Interviewer: The target is a lipocalin-like domain-containing protein from Aquimarina, possibly just one domain of it: MKKITFLFFLTSMLIFQSCSSDSDEDSGASLPDEITYGREKVTISSALIEDFGNGFNGYNYDFTLKGTLDGKEYSFYVELYSPVIENDNRFRSGIFSYNPNPTEPAFFFDDAYITVDGQRVNVTGGKITVNANSDTNFEFTTDVSIENGKSMSVLYDGQFTVVSGR

The binder is a nanobody, numbered sequentially rather than by an antibody scheme, and it starts as: QVQLVESGGGLVQAGGSLRLSCAASGYTSGIFKYGWFRQAPGKEREGVAAMSADGSRILYADSVKGRFTISRDKGKNTVYLQMDSLKPEDTATYYCAAKYFDERGVVYTQWGQGTQVTVSS

Here is the predicted structure of the unmutated complex.
Amino acid sequence: MKKITFLFFLTSMLIFQSCSSDSDEDSGASLPDEITYGREKVTISSALIEDFGNGFNGYNYDFTLKGTLDGKEYSFYVELYSPVIENDNRFRSGIFSYNPNPTEPAFFFDDAYITVDGQRVNVTGGKITVNANSDTNFEFTTDVSIENGKSMSVLYDGQFTVVSGR
Amino acid sequence: QVQLVESGGGLVQAGGSLRLSCAASGYTSGIFKYGWFRQAPGKEREGVAAMSADGSRILYADSVKGRFTISRDKGKNTVYLQMDSLKPEDTATYYCAAKYFDERGVVYTQWGQGTQVTVSS
């Protein structure tokens, strides 16, 4: 029974299909690969996944996306857990919800933050969407809140360096 | 910058208990998360338990929930894994891990050397 999962995919397609009156959807440029923090827009120059494998409450990939603007380093970090199904040990695409006290297998995260020039700001809620284009290429988008109340987003669709975290 | 040393492994009968310790030293002020992992011969390493450095958030693998307890010494940089009701399938090398920020905010994972746990039937 997967009615909620089906709605998530439709929501993503609706955002894309709001341009259906344009006919060909390549008329819009792809979204920039950037971190937005307040008014600042930072081109992402480094995208890393650390594969920590099965354990805890799911299959764990840790994502780090970074860029530099005016000599300051901006780094977004999150630990994503996707559900584990039987003997199918792999990370799964999905919509990950902030959940600091997970009690069941789900798409979730409980540690996420943006670091600006060494100063860490915790994510306090929201969702992160990950869609796999391949084993090493992912669309990564955020809809999150942070503890200092500034607007913050990460948009990235591209290649990741994928390494073992174990 | 961070060093981790596990101890407390050994041989124990099924149904028994062991307590693992992980002492952190060096640049410990940047540590924000501790974890215990295990790896049995021929298997992938798997996460067993994790704890935020302040102790407020804890995760367990489903296979150990209710039997294993992660904790820390508030006055020391030491994290523990209390393992109760041990089963032969818990036999593995157990590794402590710590995640820490460097001064630039870059996250690193440091691993300990491992300690062997063998549970006989």

Where does it sit?

Designer: On strands and loops where the target mixes aromatics (Phe52, Phe56, Tyr77, Tyr113) with acids (Asp62, Glu73, Glu79, Asp111). All structures and binding outcomes here are computed, not measured.

Interviewer: The first step changes binder Arg57 to Ile and Leu59 to Phe, in CDR2. The arginine touches target Pro100 and pairs with Asp111; the leucine lies against target Phe56, Tyr81 and Pro102. What would you expect for binding?

Designer: Probably a large weakening. No reliable pose emerges, and losing the salt bridge may contribute.

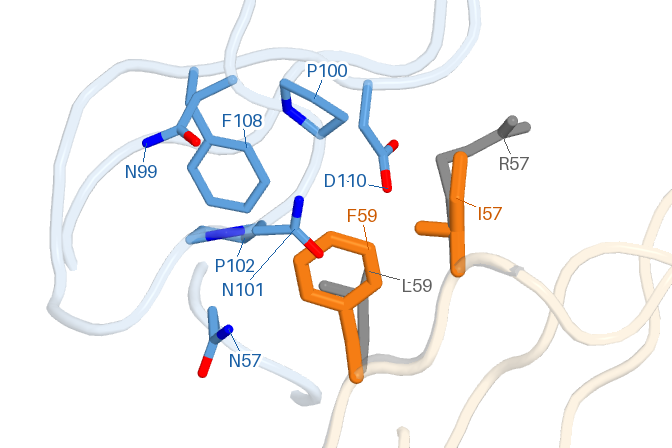
Arg57 to Ile and Leu59 to Phe, overlaid on the earlier pose near target Pro100, Pro102 and Asp110, with old side chains gray, new ones orange and target residues blue. Each close-up shows one of several predicted models, with close polar atoms joined by dashes; the text follows the consensus of the predictions, so the two can differ.

Interviewer: In CDR3, Arg104 pairs with target Glu73, and Thr109 touches target Phe52. Any benefit from Arg104 to Ser with Thr109 to Leu?

Designer: None; it's a large predicted liability. The binder's placement becomes uncertain, perhaps because serine cannot replace the charge pair.

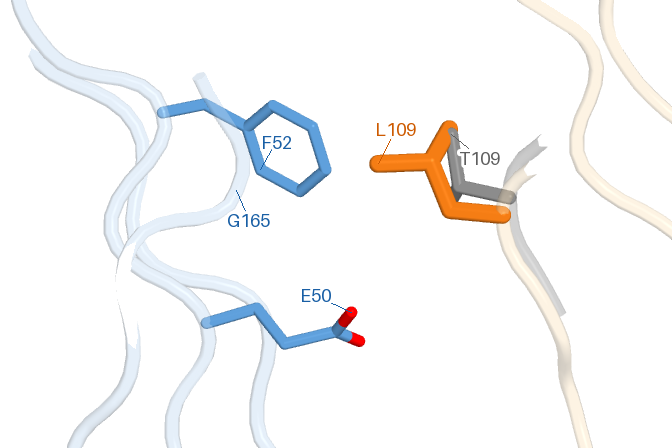
Thr109 to Leu beside target Glu50, Phe52 and Gly165.

Interviewer: CDR1's Phe32 rests on target Tyr77 and Tyr113. What's the verdict on Phe32 to Met plus Arg104 to Tyr, again replacing Glu73's partner?

Designer: Unfavorable: much weaker predicted binding. No trustworthy pose remains, and losing either the ring contacts or the charge could be responsible.

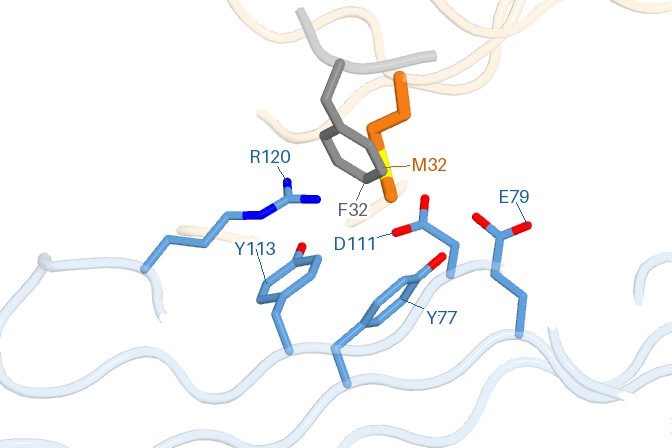
Phe32 to Met near target Tyr77, Glu79 and Tyr113.

Interviewer: Good or bad: Arg57 to Lys, opposite target Asp111, with Phe101 to Tyr, where CDR3 meets target Tyr113 and Arg120?

Designer: Bad, by prediction. The binder sits differently, with Lys57 pairing with target Asp157 and Tyr101 against target Leu31, Pro32 and Leu155. Even conservative changes can apparently unsettle this interface.

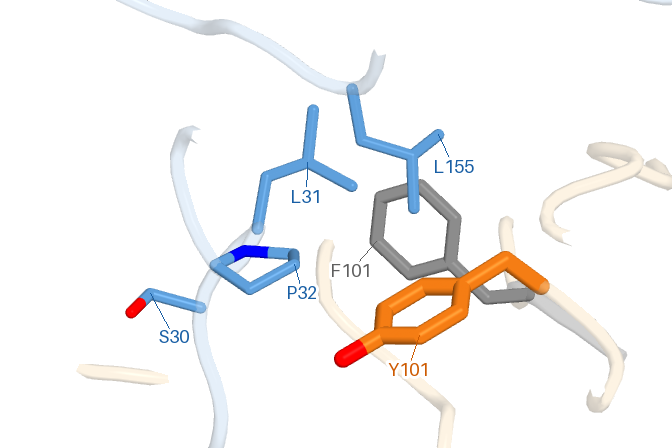
Phe101 to Tyr near target Leu31, Pro32 and Leu155, with the old binder overlaid on the new pose.

Interviewer: At those same original contacts, what's the net effect of Arg57 to Tyr and Phe101 to Leu?

Designer: A large predicted loss, with no dependable pose. Giving up a salt bridge and an aromatic contact together probably removes too much support.

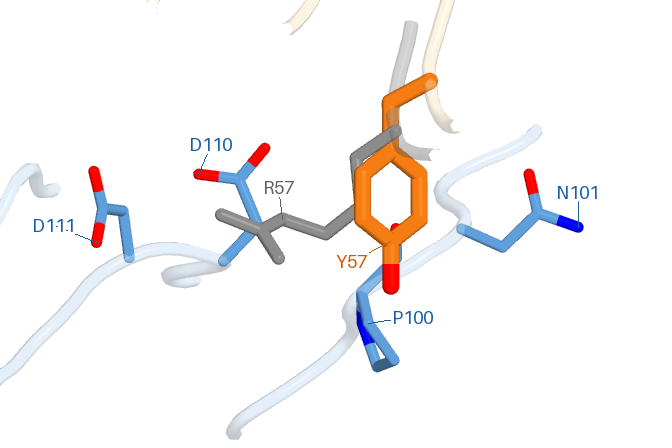
Arg57 to Tyr near target Pro100, Asp110 and Asp111.

Interviewer: In CDR3, Gly105 grazes target Thr115 and Gly118, while Val106 grazes target Lys66 and Glu73. Gly105 to Phe with Val106 to Ala: better, worse or tie?

Designer: Far worse, as modelled. The pose is unresolved; the loop may not accommodate a ring in place of flexible glycine.

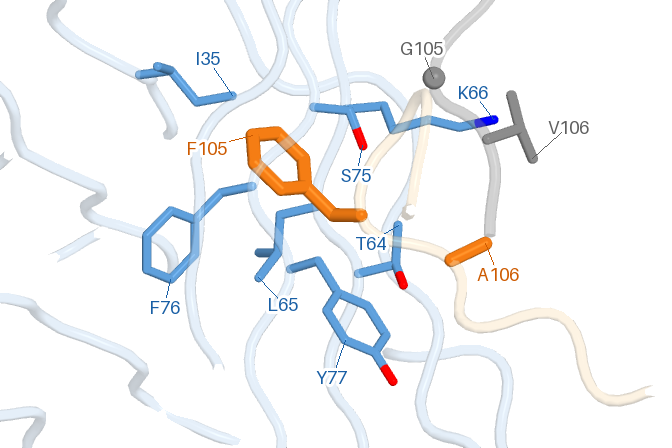
Gly105 to Phe and Val106 to Ala, overlaid on the earlier pose near target Lys66, Ser75 and Tyr77.

Interviewer: What would you expect from Arg104 to Tyr and Val106 to Gly, replacing the salt bridge and light contact at target Glu73?

Designer: Probably much weaker binding. In a different pose, Tyr104 touches target Asn133 and Ser134 and hydrogen-bonds to Asp135, while Gly106 brushes target Glu25. The lost charge pair may help position the loop. The starting design remains the best so far.

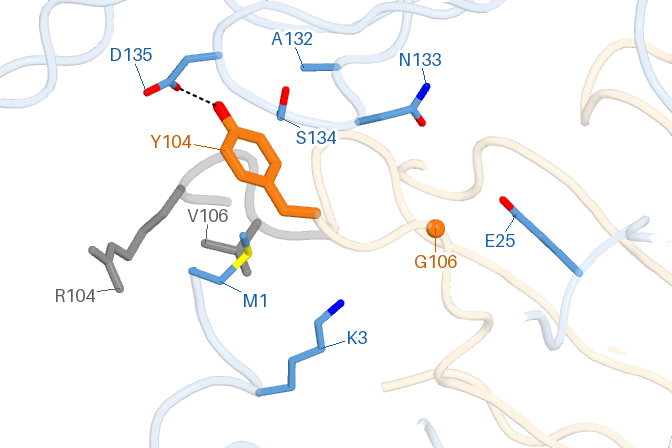
Arg104 to Tyr and Val106 to Gly near target Glu25, Asn133 and Asp135, with the old binder overlaid on the new pose.

Interviewer: CDR2's Ser52 has no steady contact, and Leu59 touches target Phe56, Tyr81 and Pro102. Any benefit from Ser52 to Tyr with Leu59 to Arg?

Designer: Yes, a predicted benefit, and both carry forward. Tyr52 hydrogen-bonds to target Asp111 and Tyr113. Arg59 still touches target Phe56 and joins binder Arg57 in pairing with target Asp110, although binder Phe32 leaves target Tyr77. Both changes plausibly suit this acidic patch, so neither gets sole credit.

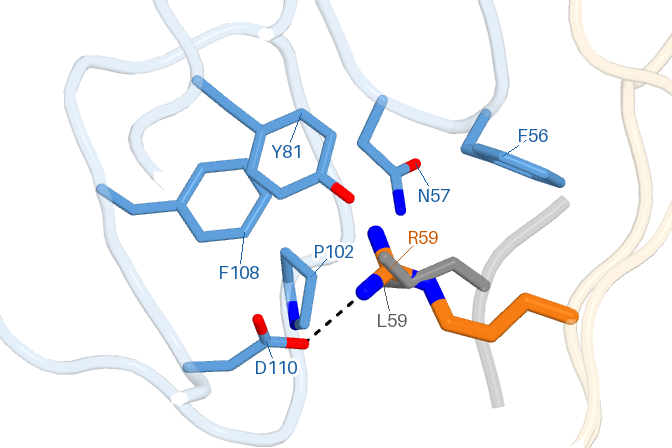
Leu59 to Arg near target Phe56, Tyr81 and Asp110.

Interviewer: Binder Tyr52 has those hydrogen bonds, and Thr109 now bonds to target Glu50 while touching target Phe52. Your verdict on Tyr52 to Trp and Thr109 to Lys?

Designer: Strongly unfavorable, by prediction. Trp52 still touches target Asp111, and Lys109 target Phe52, but the hydrogen bonds at both positions disappear. Bulk seems a poor substitute for those hydroxyls.

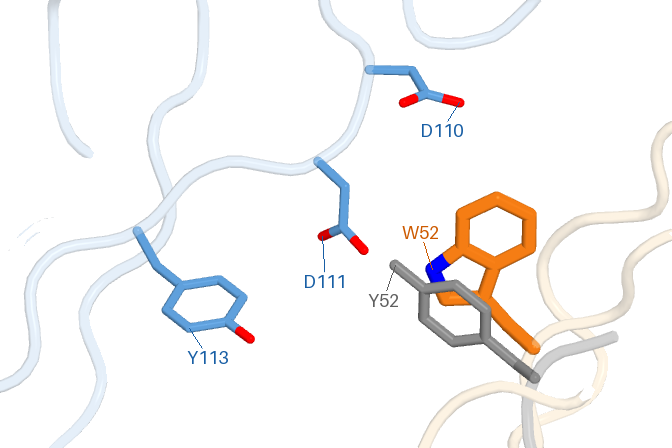
Tyr52 to Trp beside target Asp110, Asp111 and Tyr113.

Interviewer: Binder Arg57 pairs with target Asp110 and Asp111, and Val106 leans on target Lys66. Good or bad: Arg57 to Lys with Val106 to Trp?

Designer: Neither; predicted binding is about the same, so they aren't kept. Lys57 holds only target Asp111, while Trp106 touches target Lys66 and Glu73. The added packing might offset the lost pairing.

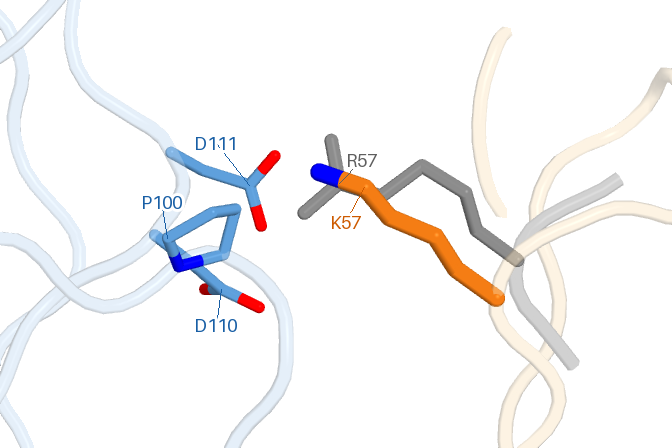
Arg57 to Lys near target Pro100, Asp110 and Asp111.

Interviewer: CDR3's Lys99 pairs with target Asp62, bonds to Tyr77 and touches Phe52 and Glu79. What's the net effect of Lys99 to Tyr, with Arg57 to His opposite target Asp110 and Asp111?

Designer: A large predicted loss, without a credible pose. Tyrosine is neutral and histidine mostly so, which probably leaves those acids without partners.

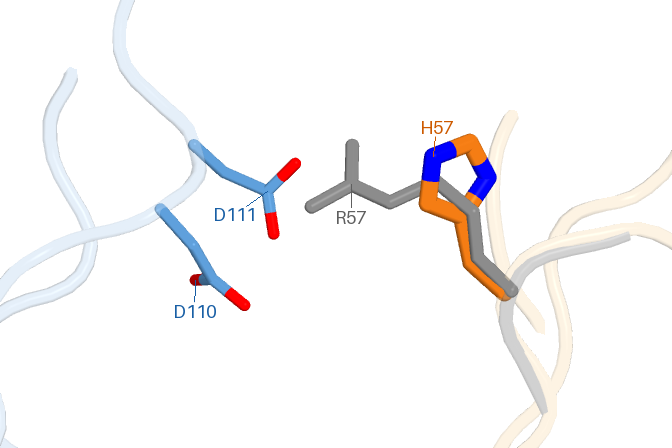
Arg57 to His, overlaid on the earlier pose beside target Asp110 and Asp111.

Interviewer: Binder Tyr52 bonds to target Asp111 and Tyr113, and Gly105's backbone to target Thr115. How would you tag Tyr52 to Asn with Gly105 to Asn?

Designer: Better in the prediction, making this the best design so far. Asn52 has no steady contact, but Asn105 keeps the backbone bond and adds hydrogen bonds to target Arg120 and Gly118's backbone. That suggests the small polar amide at 105 helps, though it isn't tested alone.

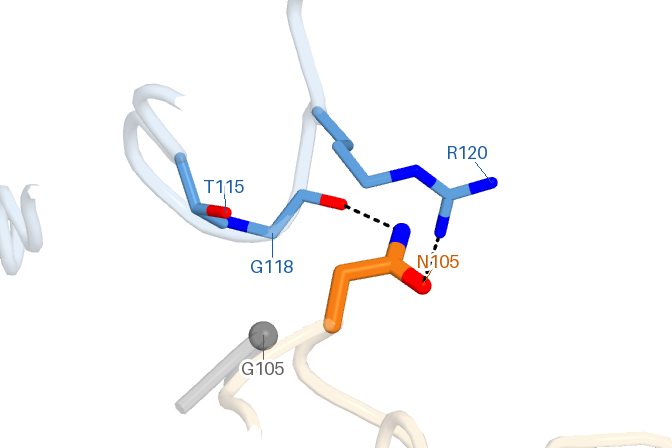
Gly105 to Asn beside target Thr115, Gly118 and Arg120.

Interviewer: Binder Asn52 is unengaged, and CDR3's Tyr108 only skims target Lys66. What would you expect from Asn52 to Tyr and Tyr108 to Met?

Designer: Probably stronger binding, and both are kept. Tyr52 bonds to target Asp111 again, and binder Lys99 gains a salt bridge to target Glu50. Met108 makes no lasting contact, so any contribution from it is unexplained.

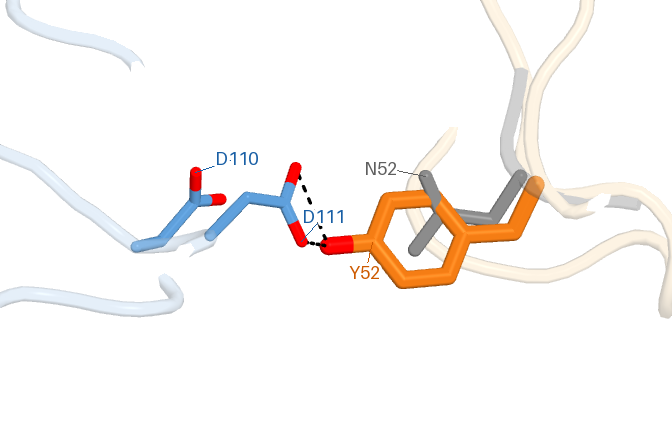
Asn52 to Tyr beside target Asp110 and Asp111.

Interviewer: Binder Phe32 now only brushes target Glu79 and Tyr113, and Val106 skims target Lys66, Glu73 and Ser75. Any benefit from Phe32 to Trp with Val106 to Ile?

Designer: Yes, a predicted benefit, and both carry forward. Trp32 settles against target Asp111 and Tyr113, and Ile106 against target Thr115. The larger side chains probably fill loosely packed space.

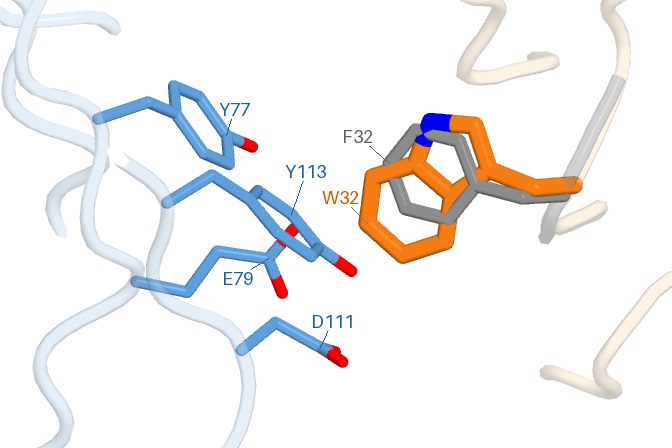
Phe32 to Trp near target Tyr77, Asp111 and Tyr113.

Interviewer: Binder Arg59 touches target Phe56, bonds to Tyr81 and pairs with Asp110; binder Thr109 engages target Glu50 and Phe52. Your verdict on Arg59 to His and Thr109 to Ile?

Designer: Unfavorable: far weaker predicted binding. The binder cannot be placed reliably, plausibly because a charge and a hydroxyl facing acids are both gone.

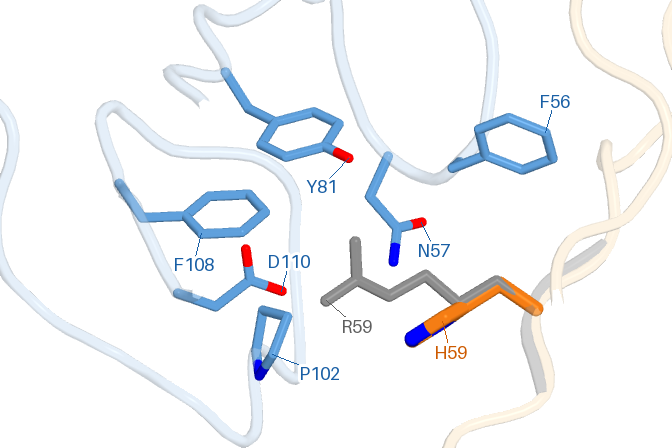
Arg59 to His, overlaid on the earlier pose near target Phe56, Tyr81 and Asp110.

Interviewer: Good or bad: Trp32 to His, where the binder meets target Asp111 and Tyr113, with Arg59 to Val, opposite target Phe56, Tyr81 and Asp110?

Designer: Bad, as modelled. His32 hydrogen-bonds to target Tyr113, and Val59 retains only target Phe56. The new bond apparently cannot repay the lost packing and polar contacts.

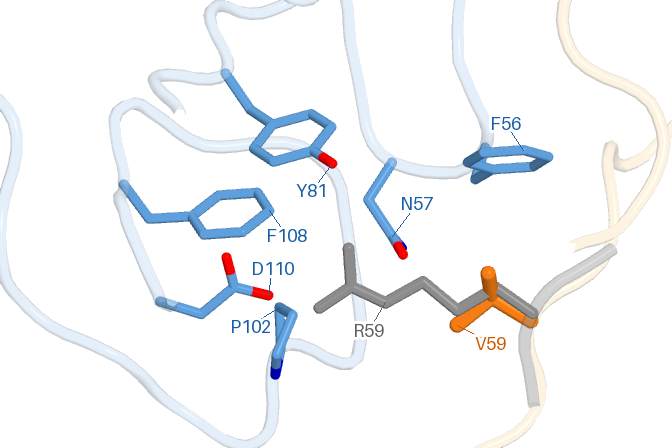
Arg59 to Val near target Phe56, Tyr81 and Asp110.

Interviewer: With binder Arg59 holding those same partners and Ile106 against target Thr115, what's the net effect of Arg59 to Leu and Ile106 to Gly?

Designer: A large predicted loss. Leu59 keeps only target Phe56, and Gly106 hardly reaches target Thr115. The pose shifts, parting binder Phe101 from target Tyr113 and binder Arg104 from target Glu73. Besides the lost charge, glycine may loosen CDR3.

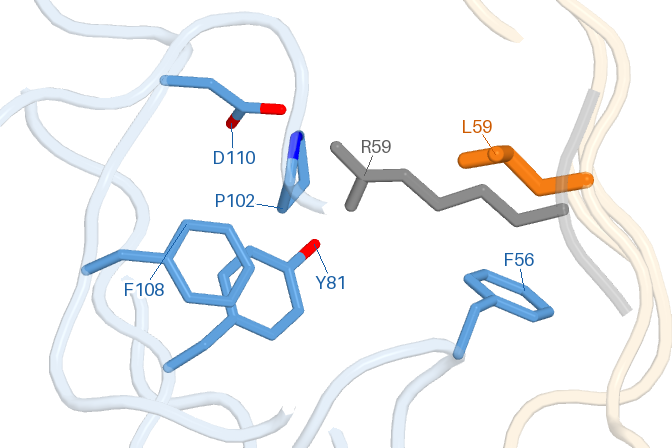
Arg59 to Leu near target Phe56, Tyr81 and Asp110.

Interviewer: Binder Lys99 pairs with target Glu50 and Asp62 and contacts Phe52 and Tyr77; Ile106 touches target Thr115. Lys99 to Glu with Ile106 to Glu: better, worse or tie?

Designer: Far worse, by prediction, with no convincing pose. The acidic surface probably repels the added negative charges.

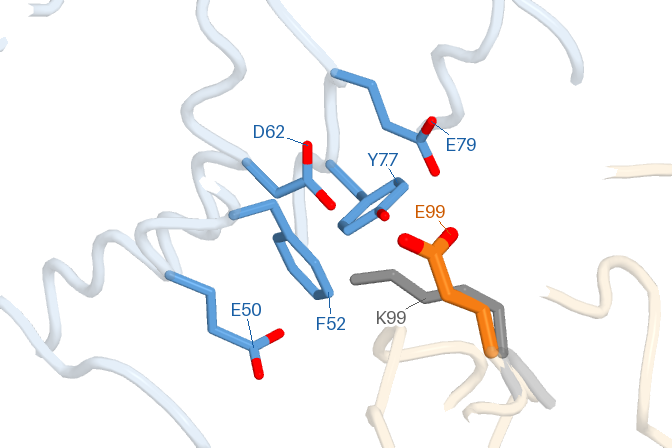
Lys99 to Glu, overlaid on the earlier pose near target Glu50, Asp62 and Glu79.

Interviewer: Which design is best overall?

Designer: The one carrying Phe32 to Trp, Ser52 to Tyr, Leu59 to Arg, Gly105 to Asn, Val106 to Ile and Tyr108 to Met. It has a confidently modelled interface and is predicted to bind far better than the start: QVQLVESGGGLVQAGGSLRLSCAASGYTSGIWKYGWFRQAPGKEREGVAAMYADGSRIRYADSVKGRFTISRDKGKNTVYLQMDSLKPEDTATYYCAAKYFDERNIVMTQWGQGTQVTVSS

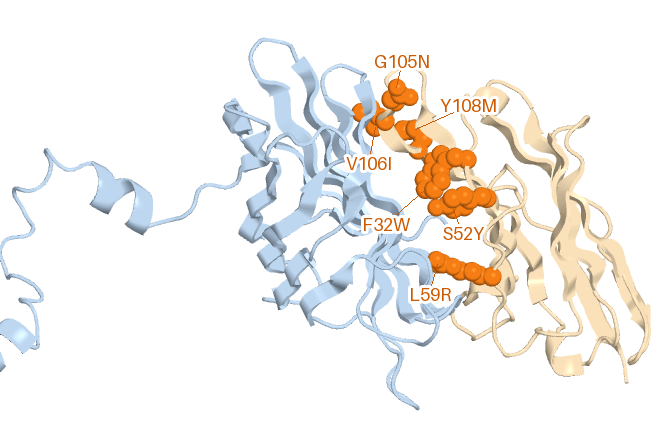
The whole final complex, with the target pale blue, the binder pale orange and side chains that differ from the start as orange spheres.

Interviewer: So what does this target want from a binder?

Designer: Changes came in pairs, so individual preferences are inferences. The predictions favor positive side chains facing the target's acids: Lys33 at Glu79 and Asp111, Arg57 at Asp110 and Asp111, Arg59 at Asp110, Lys99 at Glu50 and Asp62, and Arg104 at Glu73.

They also favor aromatic packing, with binder Trp32 and Phe101 on target Tyr113, and a branched hydrophobic residue, Ile106, on target Thr115. The unchanged framework residues Phe37 and Trp111 cover target Phe52. Hydrogen-bonding groups complete the fit: binder Tyr52 to target Asp111, Asn105 to target Gly118 and Arg120, and Thr109 to target Glu50.

They argue against removing the binder's positive charges, adding acids to CDR3, shrinking position 106, putting a bulky ring at 105, or trading Thr109's hydroxyl for a larger side chain.